# Minibinder design against a Trichonephila integrase catalytic domain-containing protein

The target is an integrase catalytic domain-containing protein from the spider Trichonephila inaurata madagascariensis, and the sequence used may be a single domain of it. Its site spans several helices and neighboring strands and loops, mixing hydrophobic side chains with charged ones.

Target sequence: MLLGYSDASEAAYGAIVYMRCVKEDGTTTTKLIGSKSRVAPIKVISIPRFELSACLLLAQLVEKVRLSLQVHLAKIILHTDSTIAIAWINTPANQLKTFVGNRVSKIQTLTENFEWRSTYLQLKTLQISSLEV

Starting binder: NNNLSPKEKAAEIDKLYKQYSKAMLRRKREIRELIAKAKRDGGKKSKKQVEAEYDKIYMKYTRKMTRIAAKIIALQ

Structure prediction before any mutation:
């Protein structure tokens, strides 16, 4: 199973891809397969658009990794912390203006058979578990 | 909104992007502060209590961001 994550900040945006395998005993292993980031001067007003650009970068990275692995993957799940990116990705691209519409169209084509989820649960689990230490 | 010129729509969309980004940054800051405080307090609150506060902050800002996102999509 591939797990993808995208994020954008005030200075950069990026994508990370992990492979998760379930062992016979029901335990899981997770391996970093690839990552990519881009440095950008991200103004506050530009953050939603760069969040969408991070989703496109993730879609492209997953496609590259999937083709490179040459294996049949049962499931690919993509994550973003961007409420508006999820809403855009679920909107017909022809209803959107040029910049957003072009990126949404590419994302939809690349991720037609994949699931988009919020990063919320994974981030919460990580941050709450940090309190044990 | 049928009453806005293209220039007025562009200005309104820019305003909405700023409002969305501010809500997102506030959400991140409040969650960061919650986790930092819980660490400083050395288990004064249970994980379940911290998780409930986490969910409350997240839902507050996500609900606001969802409304803003809907307005942006309607104008695009």
């Amino acid at each position: 199973m591939l797990l993808g994550y995208s994020d954008a900040s005030e200075a950069a945006y990026g994508a990370i891809v992990y492979m998760r395998c379930v062992k016979e005993d029901g335990t899981t292993t997770t391996k970093l397969i690839g990552s990519k980031s881009r440095v950008a001067p991200i103004k506050v007003i530009s953050i939603p658009r760069f969040e969408l650009s991070a989703c496109l970068l993730l879609a492209q990275l997953v496609e590259k990794v999937r083709l490179s692995l040459q294996v049949h993957l049962a499931k690919i799940i993509l994550h973003t912390d961007s409420t508006i990116a999820i809403a855009w990705i679920n909107t017909p691209a022809n209803q959107l203006k040029t910049f957003v519409g072009n990126r949404v169209s590419k994302i939809q084509t690349l991720t037609e058979n994949f699931e988009w989820r919020s990063t919320y649960l994974q981030l919460k689990t990580l941050q709450i578990s940090s309190l044990e230490v | 909104n049928n009453n806005l010129s293209p220039k007025e729509k562009a200005a309104e969309i820019d305003k909405l992007y700023k409002q969305y980004s501010k809500a997102m940054l506030r959400r991140k800051r409040e969650i960061r502060e919650l986790i930092a405080k819980a660490k400083r307090d050395g288990g004064k609150k249970s994980k379940k209590q911290v998780e409930a506060e986490y969910d409350k902050i997240y839902m507050k800002y996500t609900r606001k961001m969802t409304r803003i996102a809907a307005k942006i999509i309607a104008l695009q």

The 76-residue binder lays two helices across this site. Each candidate adds mutations to the incumbent, the best design so far, and is compared with it. All structures and effects on binding described here come from computer prediction rather than laboratory measurement.

## 1. Y20->R + Y54->R

Following Y20->R + Y54->R, the complex is predicted to show greatly impaired binding. Binder Y20, on the first helix, lies against target P48, T83 and I84 and hydrogen-bonds to the backbone of the last two. Binder Y54, on the second, meets target Y120, K124 and Q127. The variant cannot be placed reliably, perhaps because flexible, charged arginines substitute poorly for flat rings. The starting design remains the incumbent.

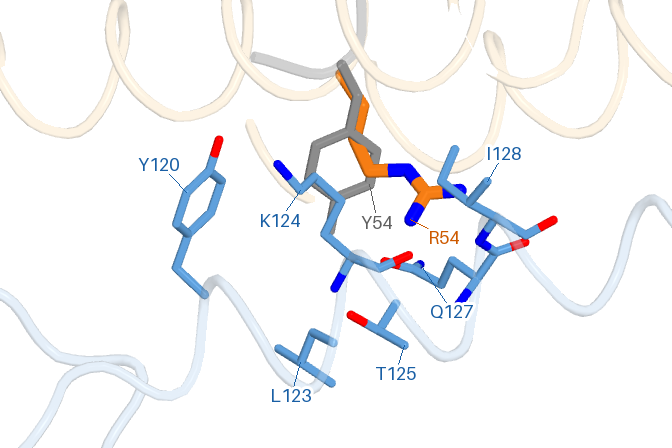
Y54->R laid onto the earlier design's pose near target Y120, K124 and Q127, with the old side chain gray, the new one orange and target residues blue. Here and below, any dashes link polar atoms that lie close in one sampled model; the text goes by what most predictions agree on, which may be fewer bonds.

## 2. I73->E + Q76->N

I73->E + Q76->N on the target: probable large impairment, by prediction. Near the binder's C-terminus, I73 rests against target A87 and W88, and Q76 hydrogen-bonds to W88. The glutamate only grazes target L96, K97 and V100, while the asparagine makes a backbone hydrogen bond to target K97. Binder Y17 also loses target W88, suggesting that a charge at this hydrophobic patch unsettles both helices.

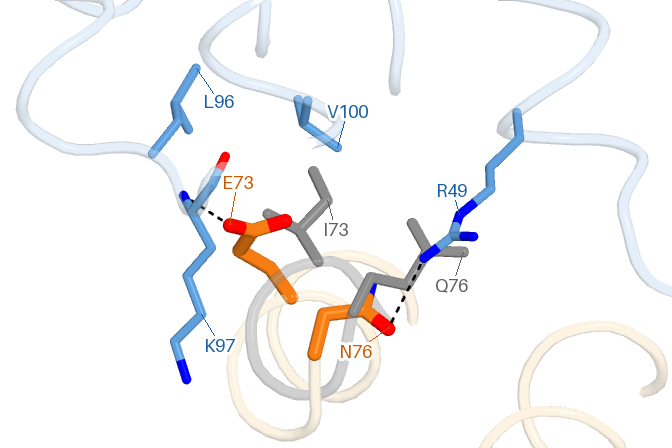
I73->E + Q76->N near target L96, K97 and V100, with the old binder laid onto the new pose.

## 3. Y54->F + Y58->D

The Y54->F + Y58->D variant's affinity is estimated to be far lower than the incumbent's. No dependable binding mode emerges. Phenylalanine lacks the hydroxyl with which binder Y54 can hydrogen-bond to target Q127. Aspartate removes the binder Y58 ring, which touches target Y120 and reaches a hydrogen bond with target S118. Either loss could be responsible.

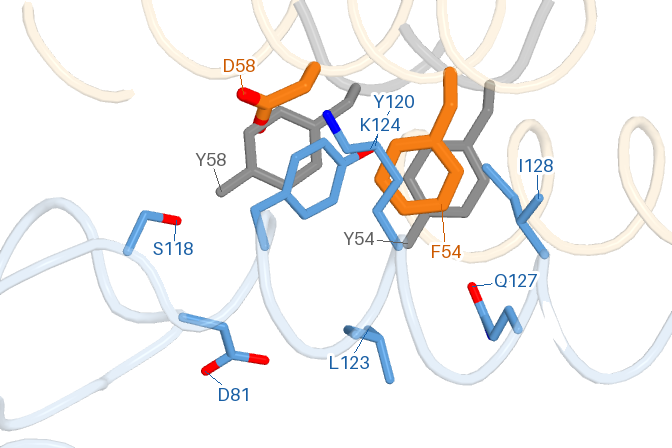
Y54->F + Y58->D with target S118, Y120, K124 and Q127.

## 4. Y20->T + L25->F

After Y20->T + L25->F, modelled binding is severely impaired. The binder's position on the target becomes uncertain. Threonine is probably too short to span target P48, T83 and I84 as the tyrosine does. Further along the first helix, phenylalanine may crowd target I47, which binder L25 touches.

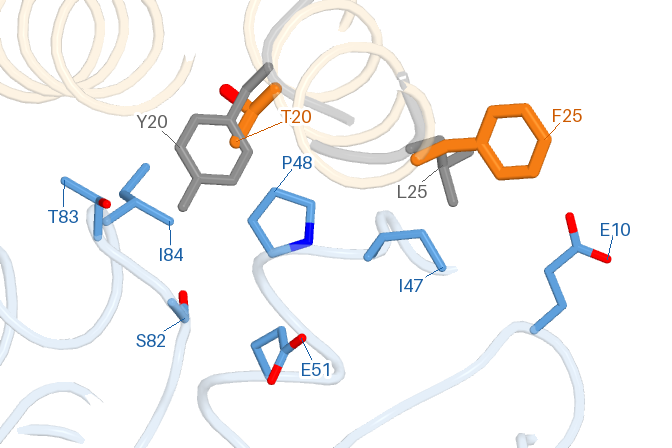
Y20->T + L25->F with target I47, P48, T83 and I84.

## 5. I35->L + A69->E

I35->L + A69->E on the target: a large impairment is expected. Binder I35 sits against target Q127, and binder A69 against target I84. The leucine is a conservative swap, whereas the glutamate brings bulk and charge to a close hydrophobic contact. That makes A69->E the likelier cause, although the prediction offers no trustworthy arrangement to inspect.

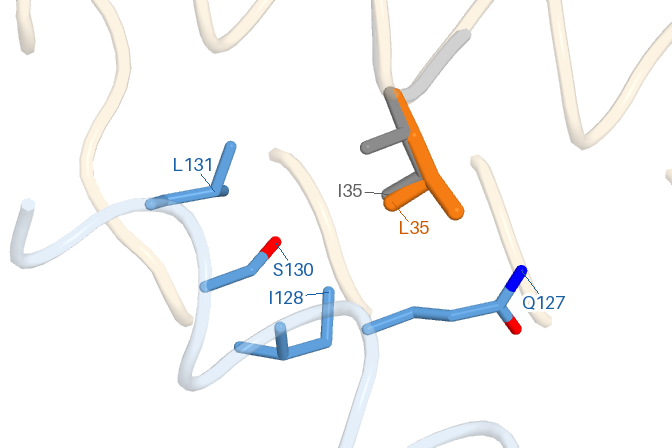
I35->L laid onto the earlier design's pose beside target Q127, S130 and L131.

## 6. R27->N + I31->V

The R27->N + I31->V variant's estimated affinity is lower than the incumbent's. Binder R27, midway along the first helix, forms a salt bridge with target D81 and a hydrogen bond to its backbone. The short, neutral asparagine keeps neither, which plausibly explains the decline. Binder position 31 only brushes target Q127 before and after. Binder D14 and Y17 also lose their contacts with target I45.

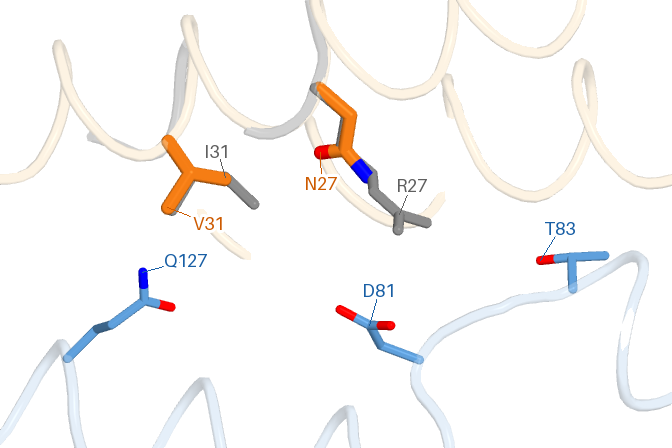
R27->N + I31->V with target D81, T83 and Q127.

## 7. Y17->E + T66->N

Following Y17->E + T66->N, predicted binding is about unchanged. Binder Y17 lies among target I45, P48, R49 and W88. Glutamate gives up I45 and W88 but gains a salt bridge with R49 and a hydrogen bond to target S46, so polar gains may offset the lost ring. Binder position 66 stays marginal to target T83. The candidate is not carried forward.

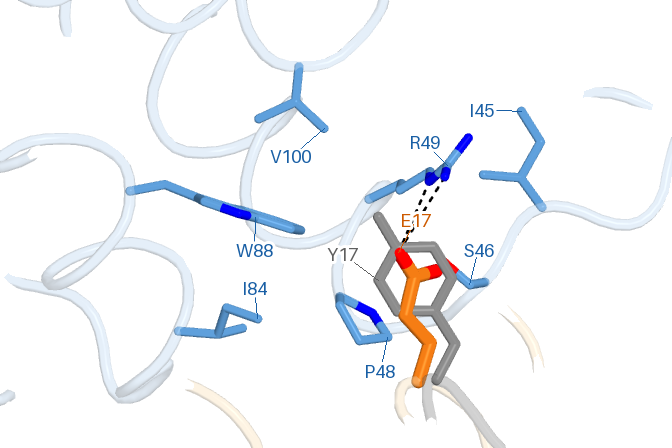
Y17->E with target I45, S46, P48, R49 and W88.

## 8. R27->H + D55->Y

R27->H + D55->Y on the target: probable impairment in the prediction. Histidine at binder position 27 fails to hold target D81. On the second helix, binder D55 hydrogen-bonds to target Y120 and pairs with target K124, whereas the tyrosine merely skims Y120. Binder E51 loses its own salt bridge to target K124 too. The combined loss of charge pairs likely accounts for the result.

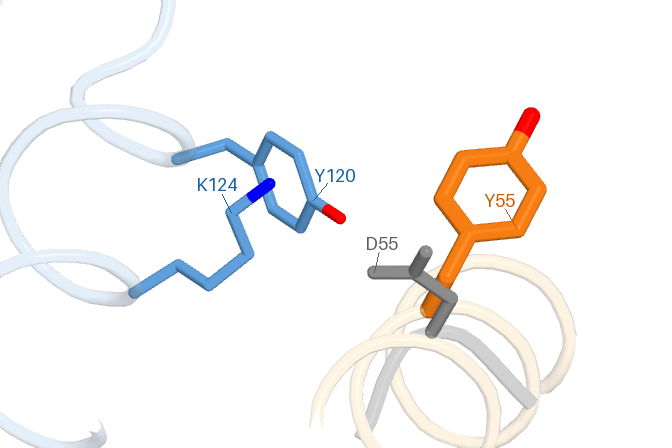
D55->Y with target Y120 and K124.

## 9. M59->F + M65->Q

The M59->F + M65->Q variant's affinity is estimated to be higher than the incumbent's. Binder M59, on the second helix, has no lasting contact with the target, but phenylalanine settles against target Y120. Binder position 65 hardly reaches target T83 in either form. Elsewhere, binder Y20 gains hydrogen bonds to target S82 and T83, while binder E51 loses its salt bridge to target K124 and gains contact with target I128. The new ring contact is a plausible contributor, though not tested alone. This candidate becomes the incumbent.

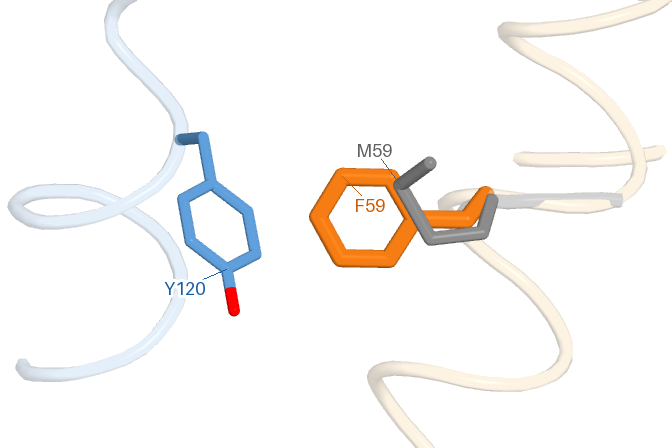
M59->F beside target Y120.

## 10. I35->E + F59->L

With I35->E + F59->L, the complex is predicted to bind far more weakly. Glutamate at binder position 35 loses target Q127, and leucine at 59 loses target Y120. Nearby, binder K39 releases target S130 and L131, and binder Y54 loses its hydrogen bond to target Q127. Since neither leucine nor methionine holds Y120 from position 59, that contact seems to need a broad ring.

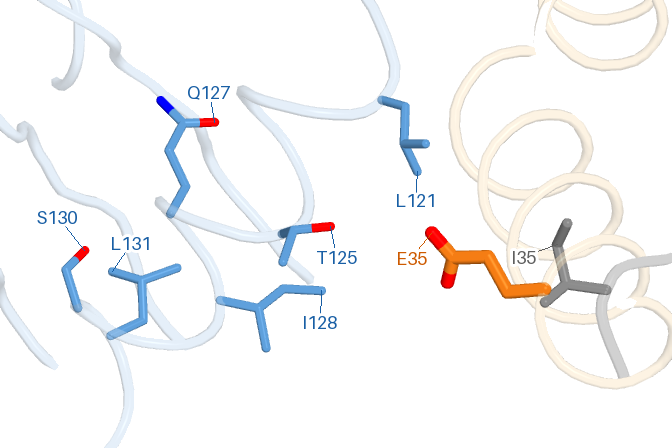
I35->E with target Q127, I128, S130 and L131.

## 11. K28->R + I72->V

K28->R + I72->V on the target: probable improvement, as computed. Binder K28, on the first helix, only just reaches target D7, A8 and D81. Arginine forms salt bridges with both aspartates and hydrogen-bonds to the A8 backbone, as its broad guanidinium group can serve several partners at once. Valine at binder position 72 keeps the contact with target I84. The arginine therefore looks the likelier source of the gain, and both mutations enter the new incumbent.

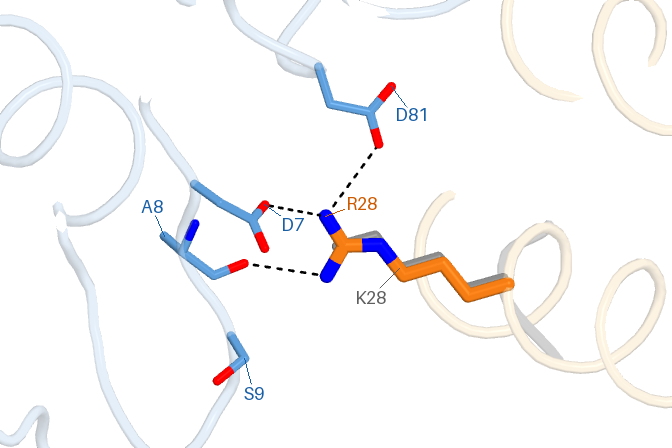
K28->R with target D7, A8, S9 and D81.

## 12. Y20->K + I31->G

The Y20->K + I31->G variant's estimated affinity is far below the incumbent's. The binder finds no convincing placement. In the incumbent, its Y20 contacts target P48 and I84 and hydrogen-bonds to target E51, S82 and T83. Lysine could in principle pair with that glutamate, but cannot supply the ring. Glycine at binder position 31 removes little target contact, though it may weaken the first helix.

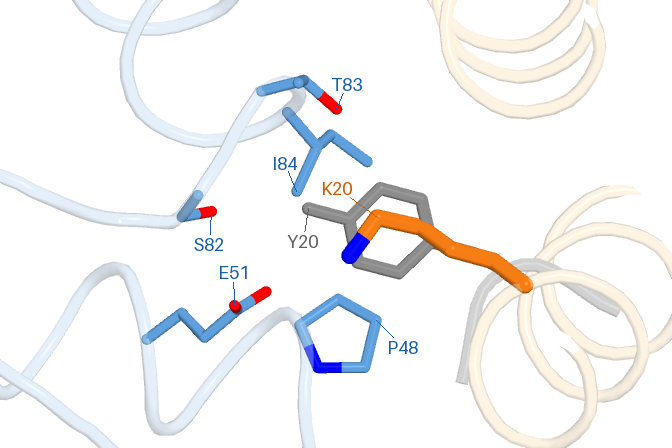
Y20->K laid onto the earlier design's pose among target P48, E51, S82, T83 and I84.

## 13. K18->E + Q76->I

Following K18->E + Q76->I, the modelled complex shows impaired binding. Binder K18 leans on target I45, while the shorter glutamate makes only faint contact with target V44 and I45. At the binder's last position, isoleucine keeps target L96 but loses target K97 and the hydrogen bond to W88. Both positions give something up, and their shares cannot be separated.

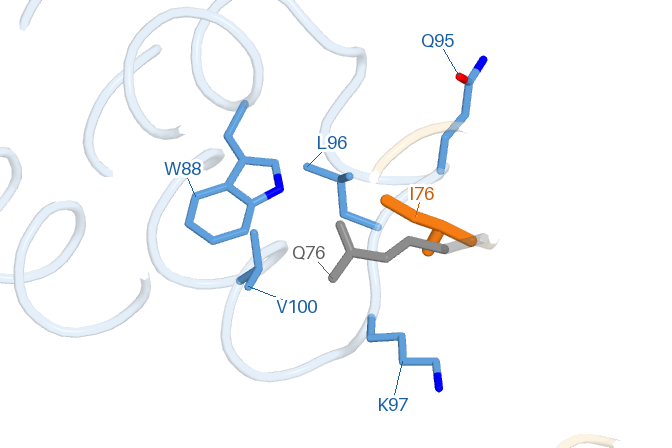
Q76->I with target W88, L96 and K97.

## 14. A38->K + Y54->D

A38->K + Y54->D on the target: probable large impairment, with a shift in the predicted pose. Binder A38 fits against target L131, but lysine leaves it and scarcely meets target Q127. Aspartate at binder position 54 abandons target K124 and Q127 for target L121, Q122 and L123. On the first helix, binder Y17 loses target I45 and R49. The small alanine and the large ring may together keep the binder aligned on this target helix.

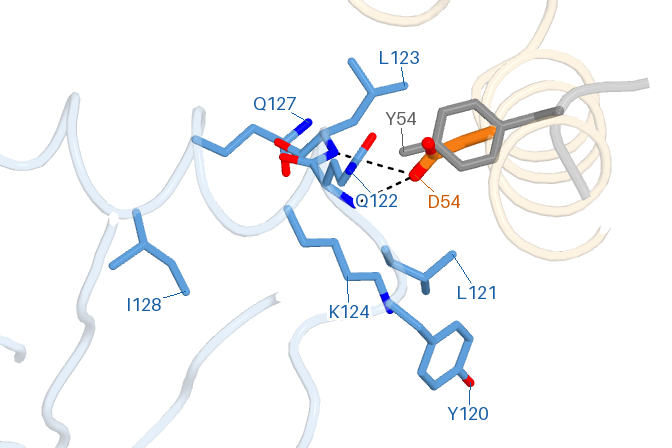
Y54->D with target L121, Q122, L123, K124 and Q127.

## 15. Y17->W + I73->W

The Y17->W + I73->W variant's affinity is estimated to be much lower than the incumbent's. Binder Y17 and I73 approach target W88 from different helices. Two tryptophans may simply overfill the space around it, but the variant's placement is too uncertain to confirm a clash.

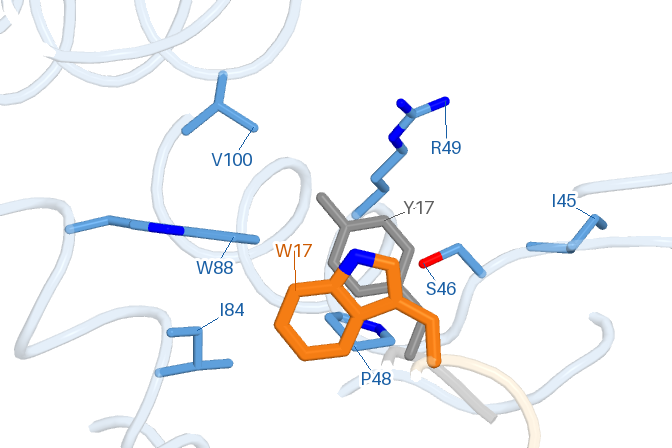
Y17->W with target I45, P48, R49 and W88.

## 16. D14->I + Y20->M

After D14->I + Y20->M, predicted binding is impaired. Binder position 14 touches target I45 with either side chain. Methionine at binder position 20 retains target P48 and I84 but none of the tyrosine's hydrogen bonds. This is the mildest decline among the Y20 replacements so far, suggesting that hydrophobic contact preserves the pose while the polar bonds add to it.

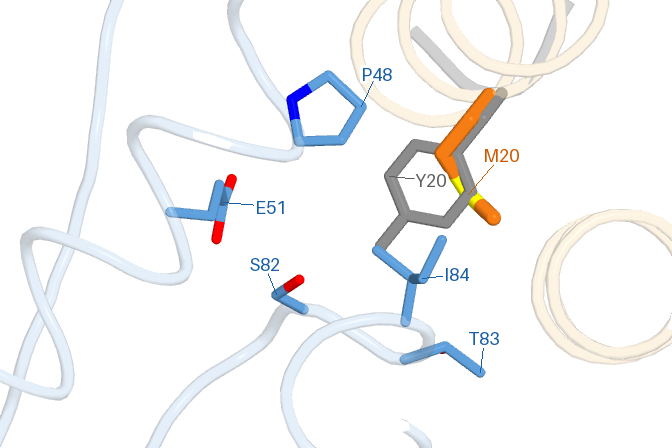
Y20->M with target P48, E51, S82, T83 and I84.

## 17. V72->F + I73->A

V72->F + I73->A on the target: a large impairment is predicted. Phenylalanine at binder position 72 still touches target I84, but alanine at 73 no longer reaches target A87 or W88. Binder D14 and Y17 lose target I45, and binder Y20 loses a hydrogen bond to target T83. Extra bulk at one position apparently does not compensate for a gap at the next, and may itself displace the helices.

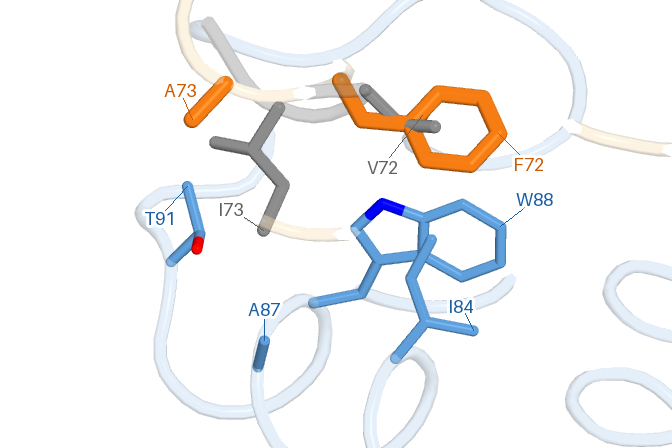
V72->F + I73->A with target I84, A87, W88 and T91.

## 18. Y20->R + Y58->S

The Y20->R + Y58->S variant's estimated affinity falls far short of the incumbent's. Again, arginine at binder position 20 comes with no credible binding arrangement. Serine is also probably too short to replace binder Y58, which in the incumbent rests against target Y120 and hydrogen-bonds to target D81 and S118. Both mutations remove a side chain that combines a ring contact with polar bonds.

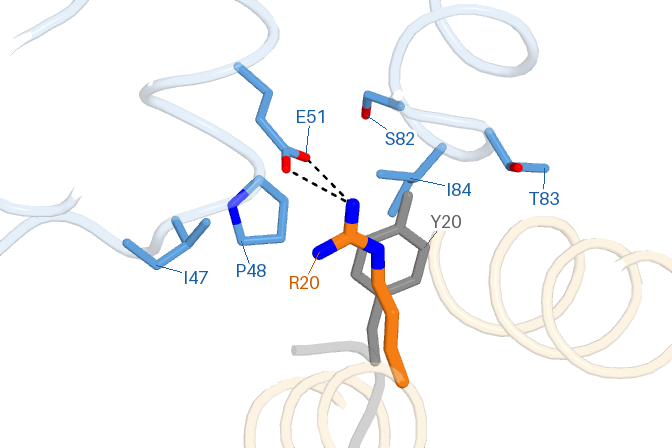
Y20->R with target P48, E51, S82, T83 and I84.

## 19. Y17->L + I73->L

Following Y17->L + I73->L, the complex is expected to show impaired binding. Leucine at binder position 17 keeps target P48 and W88 but drops I45 and R49, without the salt bridge that glutamate makes there. Leucine at 73 keeps target A87 and loses W88. Binder Y20 also loses its hydrogen bond to target E51. Shape, as well as hydrophobicity, seems to matter at this patch.

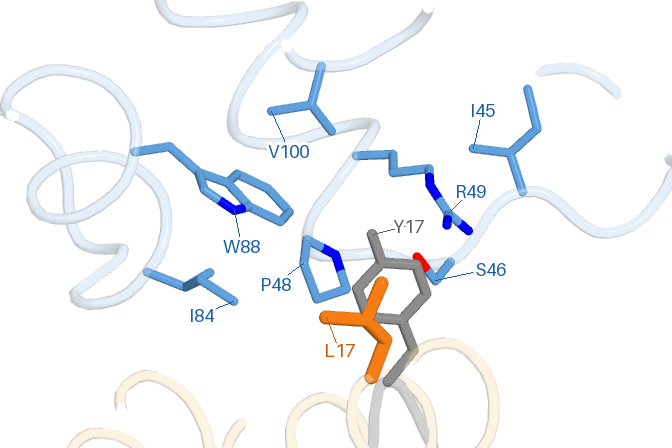
Y17->L with target I45, P48, R49 and W88.

## The resulting design

The best design overall is candidate 11, carrying K28->R + M59->F + M65->Q + I72->V. It is predicted to bind far better than the starting design, with a confidently modelled interface.

Final binder: NNNLSPKEKAAEIDKLYKQYSKAMLRRRREIRELIAKAKRDGGKKSKKQVEAEYDKIYFKYTRKQTRIAAKVIALQ

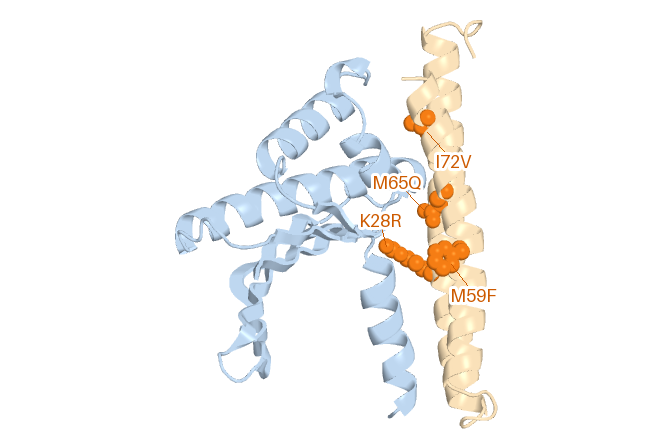
The whole final complex, with the target pale blue, the binder pale orange and side chains that differ from the start as orange spheres.

## What the predictions favor

Mutations come in pairs throughout, so preferences at single positions are inferences. The predictions favor tyrosine at binder positions 20, 54 and 58, where a ring contact comes with hydrogen bonds. Y20 serves target P48, E51 and S82 to I84, Y54 serves target K124 and Q127, and Y58 serves target D81, S118 and Y120. Phenylalanine at binder position 59 adds further contact with target Y120.

Charged side chains appear to help where they have a partner within reach: arginines at binder positions 27 and 28 for target D81 and D7, and aspartate at 55 for target K124. Binder position 17 accepts tyrosine or, apparently, a glutamate paired with target R49.

Around target I84, A87 and W88, the favored binder has alanine at 69, valine or isoleucine at 72, isoleucine at 73 and a hydrogen-bonding glutamine at 76. It keeps isoleucine at 35 and alanine at 38 against target Q127 and L131. The predictions argue against replacing the tyrosines at 20, 54 and 58, shortening R27, placing charges at binder positions 35, 38, 69 or 73, and either crowding or hollowing out the patch around target W88.